# Side-chain swaps in a minibinder against PM0491

Target, the uncharacterized protein PM0491 from Pasteurella multocida: MQLVFSYIEHKSQVIPVCFWKENHQLHPLTGYLNDPMGGLNYFAFLDKVLSMLRDEDIQQGDISSNSWGVEIHGDQVYFCFLFAQEDTSLHFALSRAVLIDILVLWLAFRSQKPVAGYQEVLSFAEA

Starting minibinder, 73 residues: DVERWEPSPENPNVVFLSVSKTKDGYVVQLILEDEDGEIHTETYELEIEDQDPDELTVIDEDGEEIVLLKIEN

Predicted starting complex, target first:
Amino acid sequence: MQLVFSYIEHKSQVIPVCFWKENHQLHPLTGYLNDPMGGLNYFAFLDKVLSMLRDEDIQQGDISSNSWGVEIHGDQVYFCFLFAQEDTSLHFALSRAVLIDILVLWLAFRSQKPVAGYQEVLSFAEA
Amino acid sequence: DVERWEPSPENPNVVFLSVSKTKDGYVVQLILEDEDGEIHTETYELEIEDQDPDELTVIDEDGEEIVLLKIEN
């Protein structure tokens, strides 16, 4: 599985997006990464999420975005679509440690000067 | 099983989109540029009985139609 971070050009702007290379279908992880609460607050949101994930005293925690329910449960993180939480096709679970690694790289990707067409590809072994 | 979608040419403000087919319809994530140039992410749930098989219509918060066209299925 390959997660893609990409800068795409739209009109006069260069915008970061995240998607799965093999499948551009909406997925809870990419949906969450693309679901900021506005440009000005997104870095603050990611910093808060990372600080909660890194805090070993937090064994249960809510790191949801506007549309994606994301909850810390021990060493796992669980995703759902907030507006249809019973829909198991949009459920996803990820190691807490792996999510930290992804968010560190996503934050770093978004913190550099945008260059249209620039991409970073993250490869994950399938469990 | 994987369906690909693109915005209609009549909707030039769609920056990026992702679609998932669900049991009862679709869930659509749109990254949009508004008239002030601000980037917004909006996610919509659409019911299948309200949709054309090759064309999805999303009604945004302002009542504007955003049309998505199927391209690979």

The site offered nonpolar surfaces around target I8, I15, V17 and F19 and around L26, F81 and L90, along with polar groups at H10, K11, Q13 and N34. The binder met it mainly through its second, third and fourth strands.

Every structure and every shift in binding described here was a computational prediction, untested by experiment. Each round began from the best design so far, the incumbent, and was judged against it.

## Round 1: V to S at position 15, S to M at 18, V to S at 19, V to I at 27

Binder V15 lay against target I8, H10 and I15. Binder S18, V27 and the V19 backbone met target L26, with V27 also reaching target F81 and L90. The variant greatly underperformed in silico.

Binder M18 and I27 gained contacts, and S19 kept the backbone hydrogen bond. S15 traded its packing for a hydrogen bond to target H10, while binder F16 lost target I8 and V17. This loss of nonpolar cover plausibly outweighed the gains.

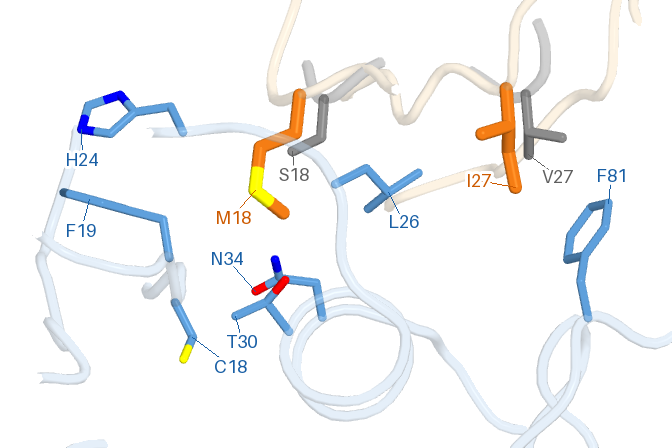
S to M at position 18 and V to I at 27 near target F19, L26 and F81, with old side chains gray, new ones orange and target residues blue. In every panel, a dashed line is a polar contact in that particular model; the description keeps to bonds found in a majority of the models.

## Round 2: V to Y at position 27

Binder V27 nestled among target L26, F81 and L90. Its replacement was expected to reduce affinity.

Tyrosine reached target A84 and hydrogen-bonded to D87 but left L26, and binder V19 lost its backbone bond to target L26. The larger ring may have shifted the neighboring strand.

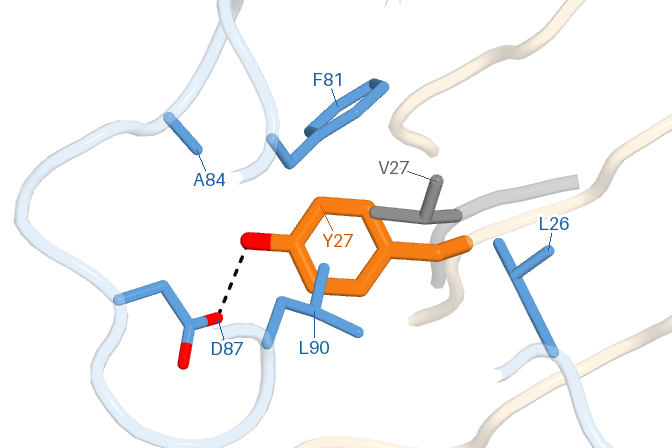
V to Y at position 27 among target L26, F81, A84, D87 and L90.

## Round 3: V to Q at position 2, S to D at 18

Binder V2 touched target N23, and binder S18 touched target L26. This pair was slightly inferior by the score.

Q2 hydrogen-bonded to target N23 and the H24 backbone, and D18 to the target L26 backbone. Those bonds may not have repaid the cost of stripping water from polar groups.

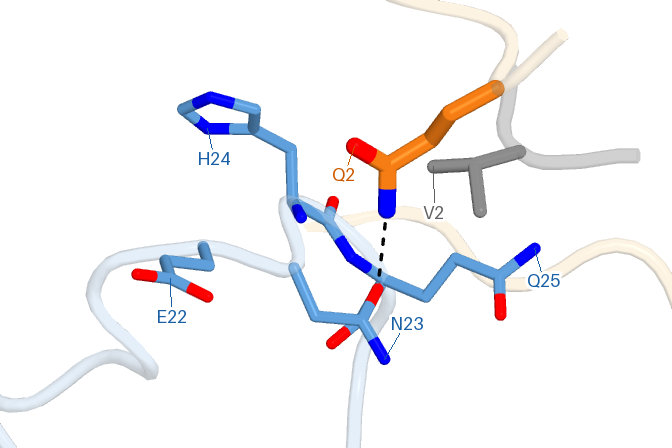
V to Q at position 2 beside target N23, H24 and Q25.

## Round 4: P to D at position 12

Binder P12, in a loop, made a backbone hydrogen bond to target H10. The swap was expected to enhance affinity slightly and was carried forward.

Aspartate kept that bond and added a salt bridge to target K11, while the binder V14 backbone also bonded to target H10. Pairing opposite charges probably helped, as might freeing the loop from proline's constraint.

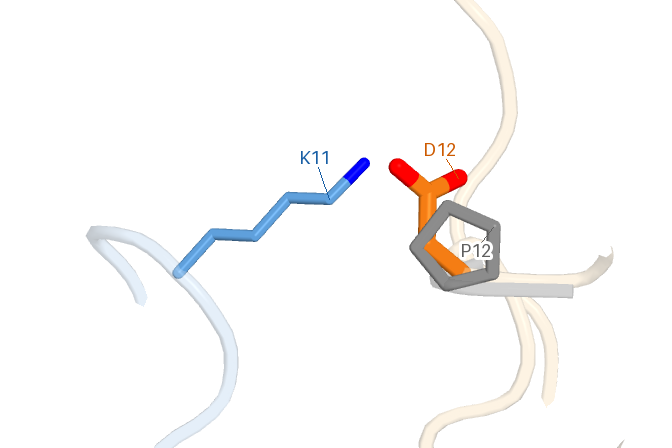
P to D at position 12 beside target K11.

## Round 5: N to S at position 13, F to M at 16, S to F at 18, G to Y at 37

Binder N13 grazed target H10, F16 covered target I8, V17 and F19, S18 met target L26, and the G37 backbone bonded to target Q13. In silico, the combination underperformed.

Those contacts survived, and F18 added target F19 and Q25, so the contacts did not explain the result. Flexible methionine may have filled the patch less well than a flat ring.

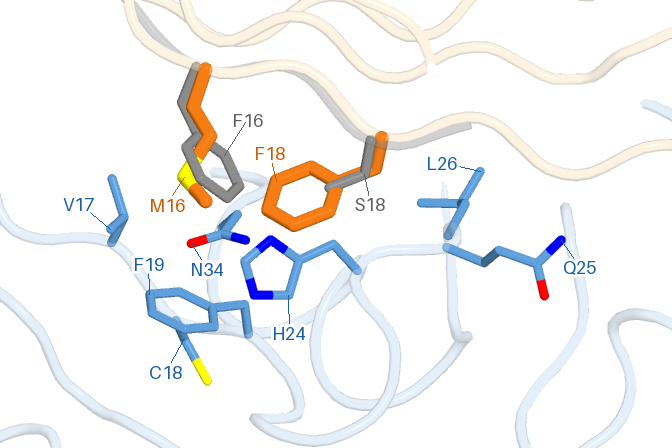
F to M at position 16 and S to F at 18 near target V17, F19, Q25 and L26.

## Round 6: V to Y at position 15, S to Y at 18, E to H at 33, T to H at 41

Binder V15 rested on target I8, H10 and I15, and S18 on target L26. Hydrogen bonds joined binder E33 to target H10 and Q13, and binder T41 to the target N34 backbone. The variant was far inferior by the score.

The binder could not be placed reliably. Crowding by four larger side chains was one possible cause.

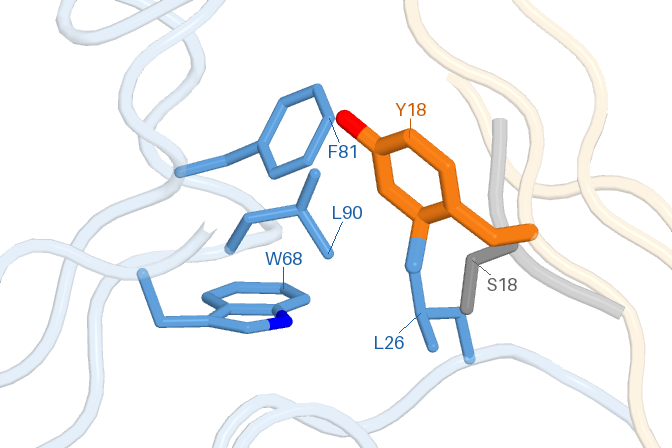
S to Y at position 18 near target L26, W68, F81 and L90, with the old binder laid onto the new pose.

## Round 7: E to Q at position 47

Binder E47, on the fourth strand, had no lasting contact with the target. Predicted affinity was essentially unchanged, and the incumbent stayed.

Glutamine also found no partner, suggesting that this charge mattered little.

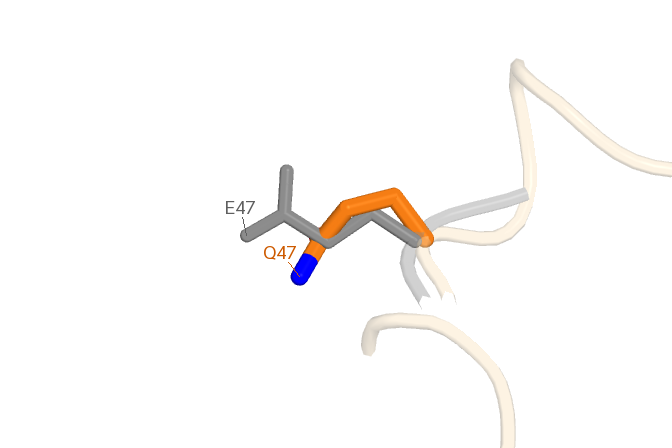
E to Q at position 47, with no target residue close enough to draw.

## Round 8: F to G at position 16, S to Q at 18, S to V at 20, E to L at 45

Binder F16 covered target I8, V17 and F19, while S18 and S20 met target L26. Binder E45 only skimmed target F81, F83 and A84. Together the swaps were expected to reduce affinity.

Q18 hydrogen-bonded to target T30 and the C18 backbone, and binder V20 and L45 kept their predecessors' contacts. G16, however, held nothing steadily, and the binder D12 salt bridge disappeared. Removing the aromatic ring was the likeliest cost.

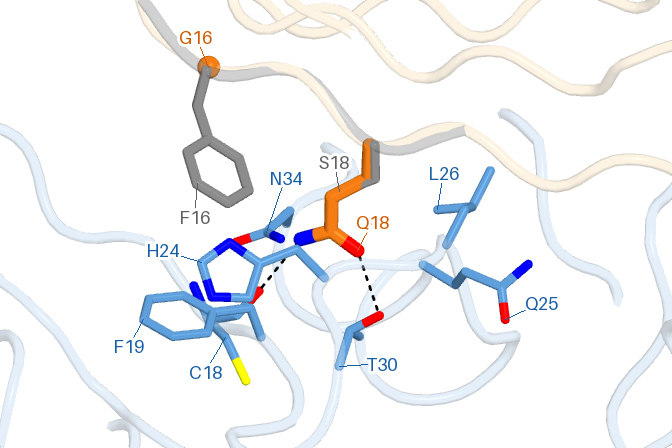
S to Q at position 18 and F to G at 16 near target C18, F19, L26 and T30.

## Round 9: D to Y at position 12, F to E at 16, S to W at 18, T to S at 41

Binder D12 paired with target K11, F16 covered target I8, V17 and F19, S18 touched target L26, and T41 met target N34 and D35. By the score, the result was inferior.

Y12 gave up the salt bridge, E16 retained only target I8, and S41 kept its hydrogen bond but lost its packing. W18 spread over target V17, F19, L26 and N34, apparently without offsetting these losses or the acid placed on a nonpolar patch.

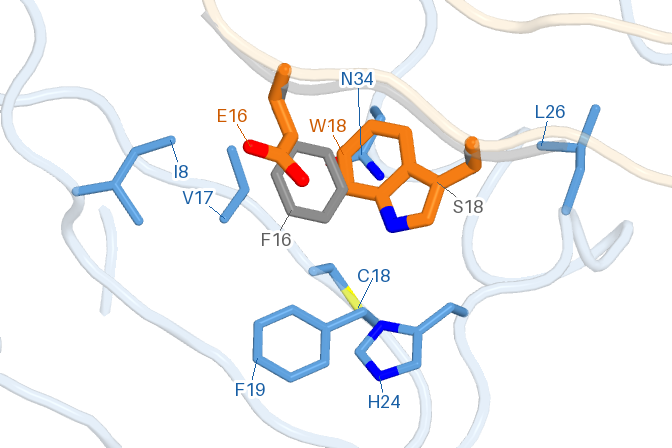
S to W at position 18 and F to E at 16 near target I8, V17, F19 and L26.

## Round 10: S to Q at position 18, Y to H at 44, D to E at 54, E to N at 61

Of these binder residues, only S18 steadily touched the target, at L26. The variant outperformed in silico and became the incumbent, with all four swaps.

Q18 lay against target H24 and L26 and hydrogen-bonded to target T30, while binder Q29 gained a bond to target N34. Glutamine's reach and neutral amide, here with binder F16 intact, offered the likeliest explanation, although the swap was never tested alone.

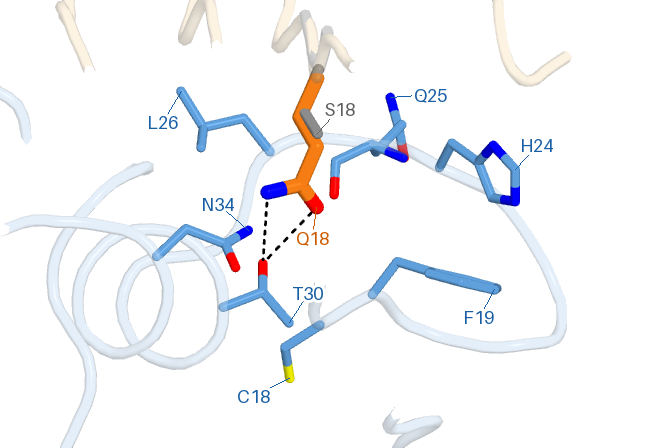
S to Q at position 18 near target H24, L26, T30 and N34.

## Round 11: R to L at position 4, P to A at 7

Neither binder R4, in a loop, nor P7, on the first strand, held the target. The variant was about level by the score and was not kept.

The replacements also stayed off the interface. New contacts from binder Q18 to target Q25 and binder T22 to target D87 brought no evident benefit.

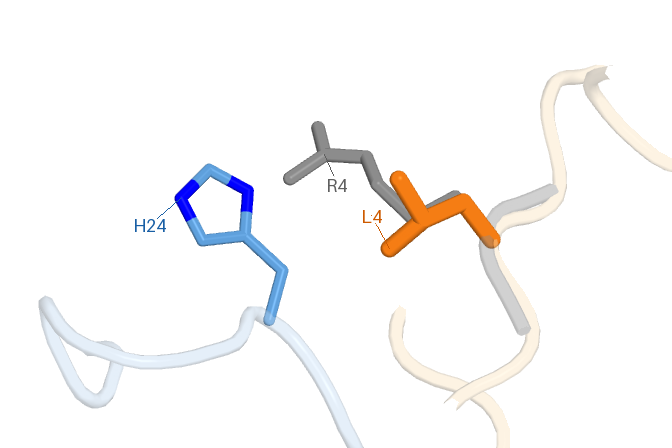
R to L at position 4 near target H24.

## Round 12: R to N at position 4, V to L at 15, T to V at 22, T to L at 41

Binder R4 had no steady partner, and T22 brushed target D87, S89 and L90. Binder V15 sat on target I8, H10 and I15, while T41 met target N34, D35 and P36, bonding to the N34 backbone. These swaps were expected to reduce affinity sharply.

No dependable binding arrangement emerged. Leucine lacked threonine's hydrogen-bonding hydroxyl at position 41 and may have been too long at 15.

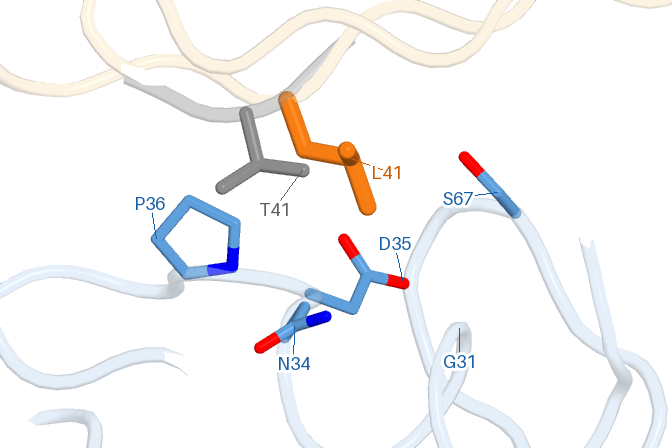
T to L at position 41 near target N34, D35 and P36.

## Round 13: V to H at position 15, T to Q at 43

Binder V15 contacted target I8, H10 and I15, and binder T43 leaned on target S67 and F81. The pair underperformed in silico by a wide margin.

The binder's placement was again uncertain. Every variant that replaced V15 had fallen far behind, suggesting a snug fit for valine, though other swaps always came along.

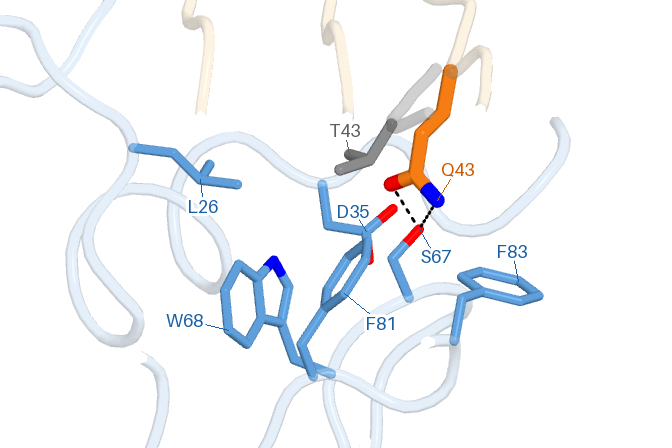
T to Q at position 43 near target S67, W68, F81 and F83.

## Round 14: R to F at position 4, G to S at 25, E to K at 65, V to I at 67

None of these binder residues consistently reached the target. In silico the variant roughly tied the incumbent, which was retained.

F4 touched target N23, and binder T22 engaged target D87 and L90, while the other new residues made no steady contact. The additions may have been too peripheral to matter.

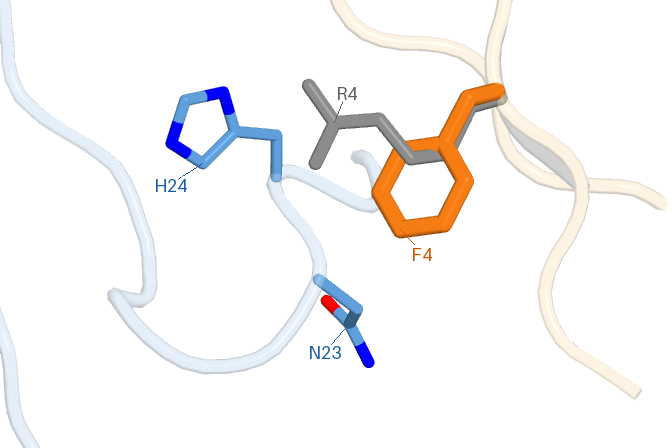
R to F at position 4 beside target N23 and H24.

## Round 15: S to V at position 20, E to L at 45

Binder S20 touched target L26, and binder E45 skimmed target F81, F83 and A84. The design was superior by the score, and both swaps were carried forward.

V20 covered target Q25 and L26, and L45 settled on target F81, although binder V27 lost target L90. Nonpolar side chains probably suited this surface better than a hydroxyl and an acid, but their shares could not be separated. Both swaps, like Q18, had appeared in round 8, further implicating the loss of binder F16 there.

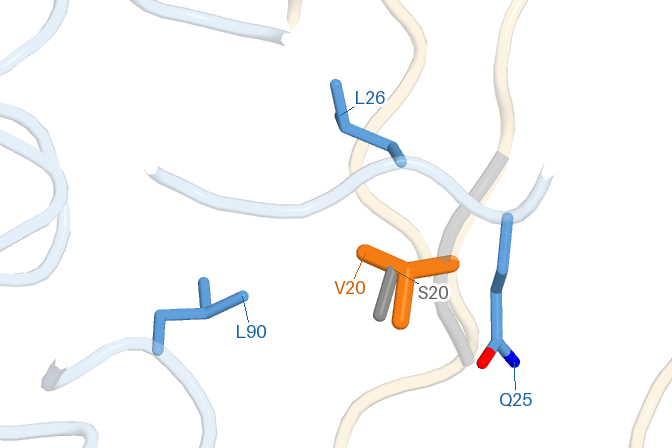
S to V at position 20 near target Q25, L26 and L90.

## Round 16: G to T at position 37

Binder G37 hydrogen-bonded through its backbone to target Q13. Affinity was expected to stay about the same, and glycine was kept.

Threonine preserved the bond, which required no particular side chain. A new salt bridge from binder E33 to target K11 gave no apparent advantage.

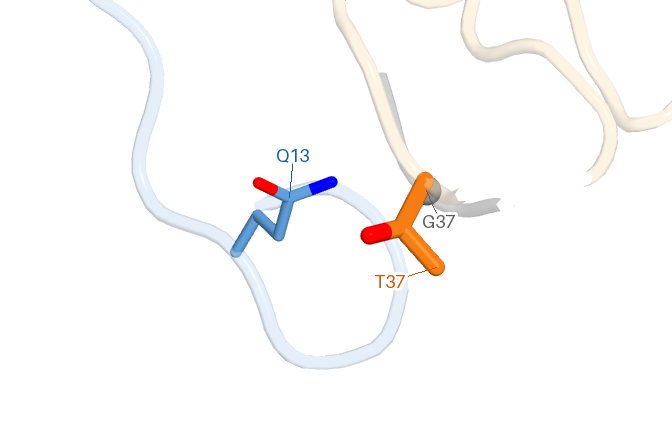
G to T at position 37 beside target Q13.

## Round 17: D to S at position 1

Binder D1 made only glancing contact with target Q25. The swap was neutral by the score, leaving the incumbent in place.

Serine had no steady partner, consistent with a chain end that contributed little.

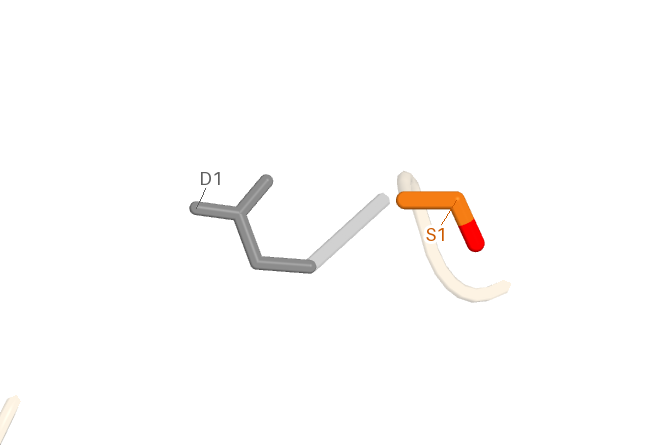
D to S at position 1, with no target residue near enough to show.

## Round 18: V to I at position 2, N to D at 13, V to A at 20, L to M at 45

Binder V2 touched target N23, N13 grazed target H10, V20 covered target Q25 and L26, and L45 met target F81. The variant performed comparably in silico and was not adopted.

I2 moved to target Q25, D13 still grazed target H10, and M45 retained target F81. Binder A20 made only faint contact and D12 lost its salt bridge, but renewed contacts from binder V14 to target H10 and binder V27 to target L90 may have compensated.

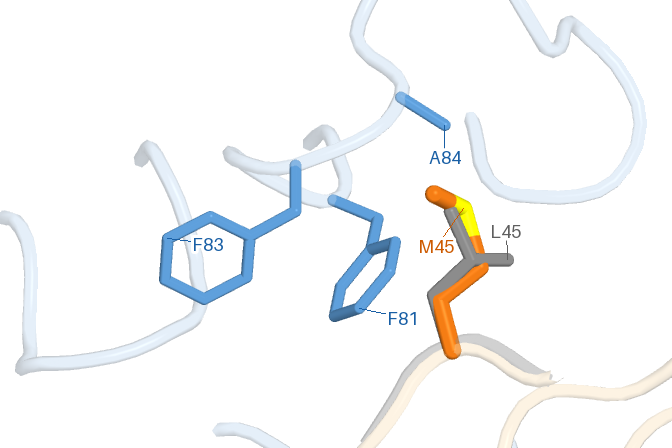
L to M at position 45 near target F81, F83 and A84.

## The final design

The best design overall came from round 15: DVERWEPSPENDNVVFLQVVKTKDGYVVQLILEDEDGEIHTETHLLEIEDQDPEELTVIDNDGEEIVLLKIEN

It carried P to D at position 12, S to Q at 18, S to V at 20, Y to H at 44, E to L at 45, D to E at 54 and E to N at 61. It far outperformed the starting design in silico, with a confidently predicted interface.

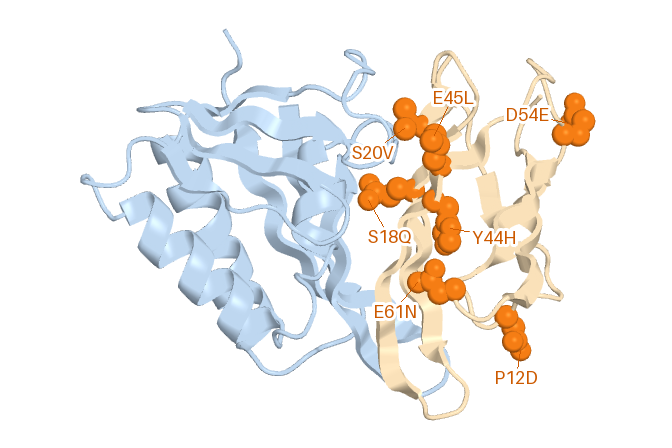
The final complex, with the target pale blue, the binder pale orange and side chains that differ from the start as orange spheres.

## What this target wanted from a binder

The predictions favored closely fitted nonpolar side chains: binder V15 against target I8, H10 and I15, aromatic F16 over target I8, V17 and F19, and modestly sized V20, V27 and L45 around target L26 and F81.

Among polar residues, they favored an acid at binder position 12 beside target K11 and glutamine at 18 reaching target T30. The best design also kept hydrogen bonds from the binder V19 backbone to target L26, binder Q29 to target G31 and N34, binder E33 to target H10 and Q13, and binder T41 to target N34.

The predictions disfavored tyrosine at binder position 27 and designs that replaced V15, F16 or T41, although those three were changed only in combination. Large nonpolar or aromatic residues at 18 appeared only in losing combinations, and swaps near the chain ends or at 37 and 47 offered no predicted gain.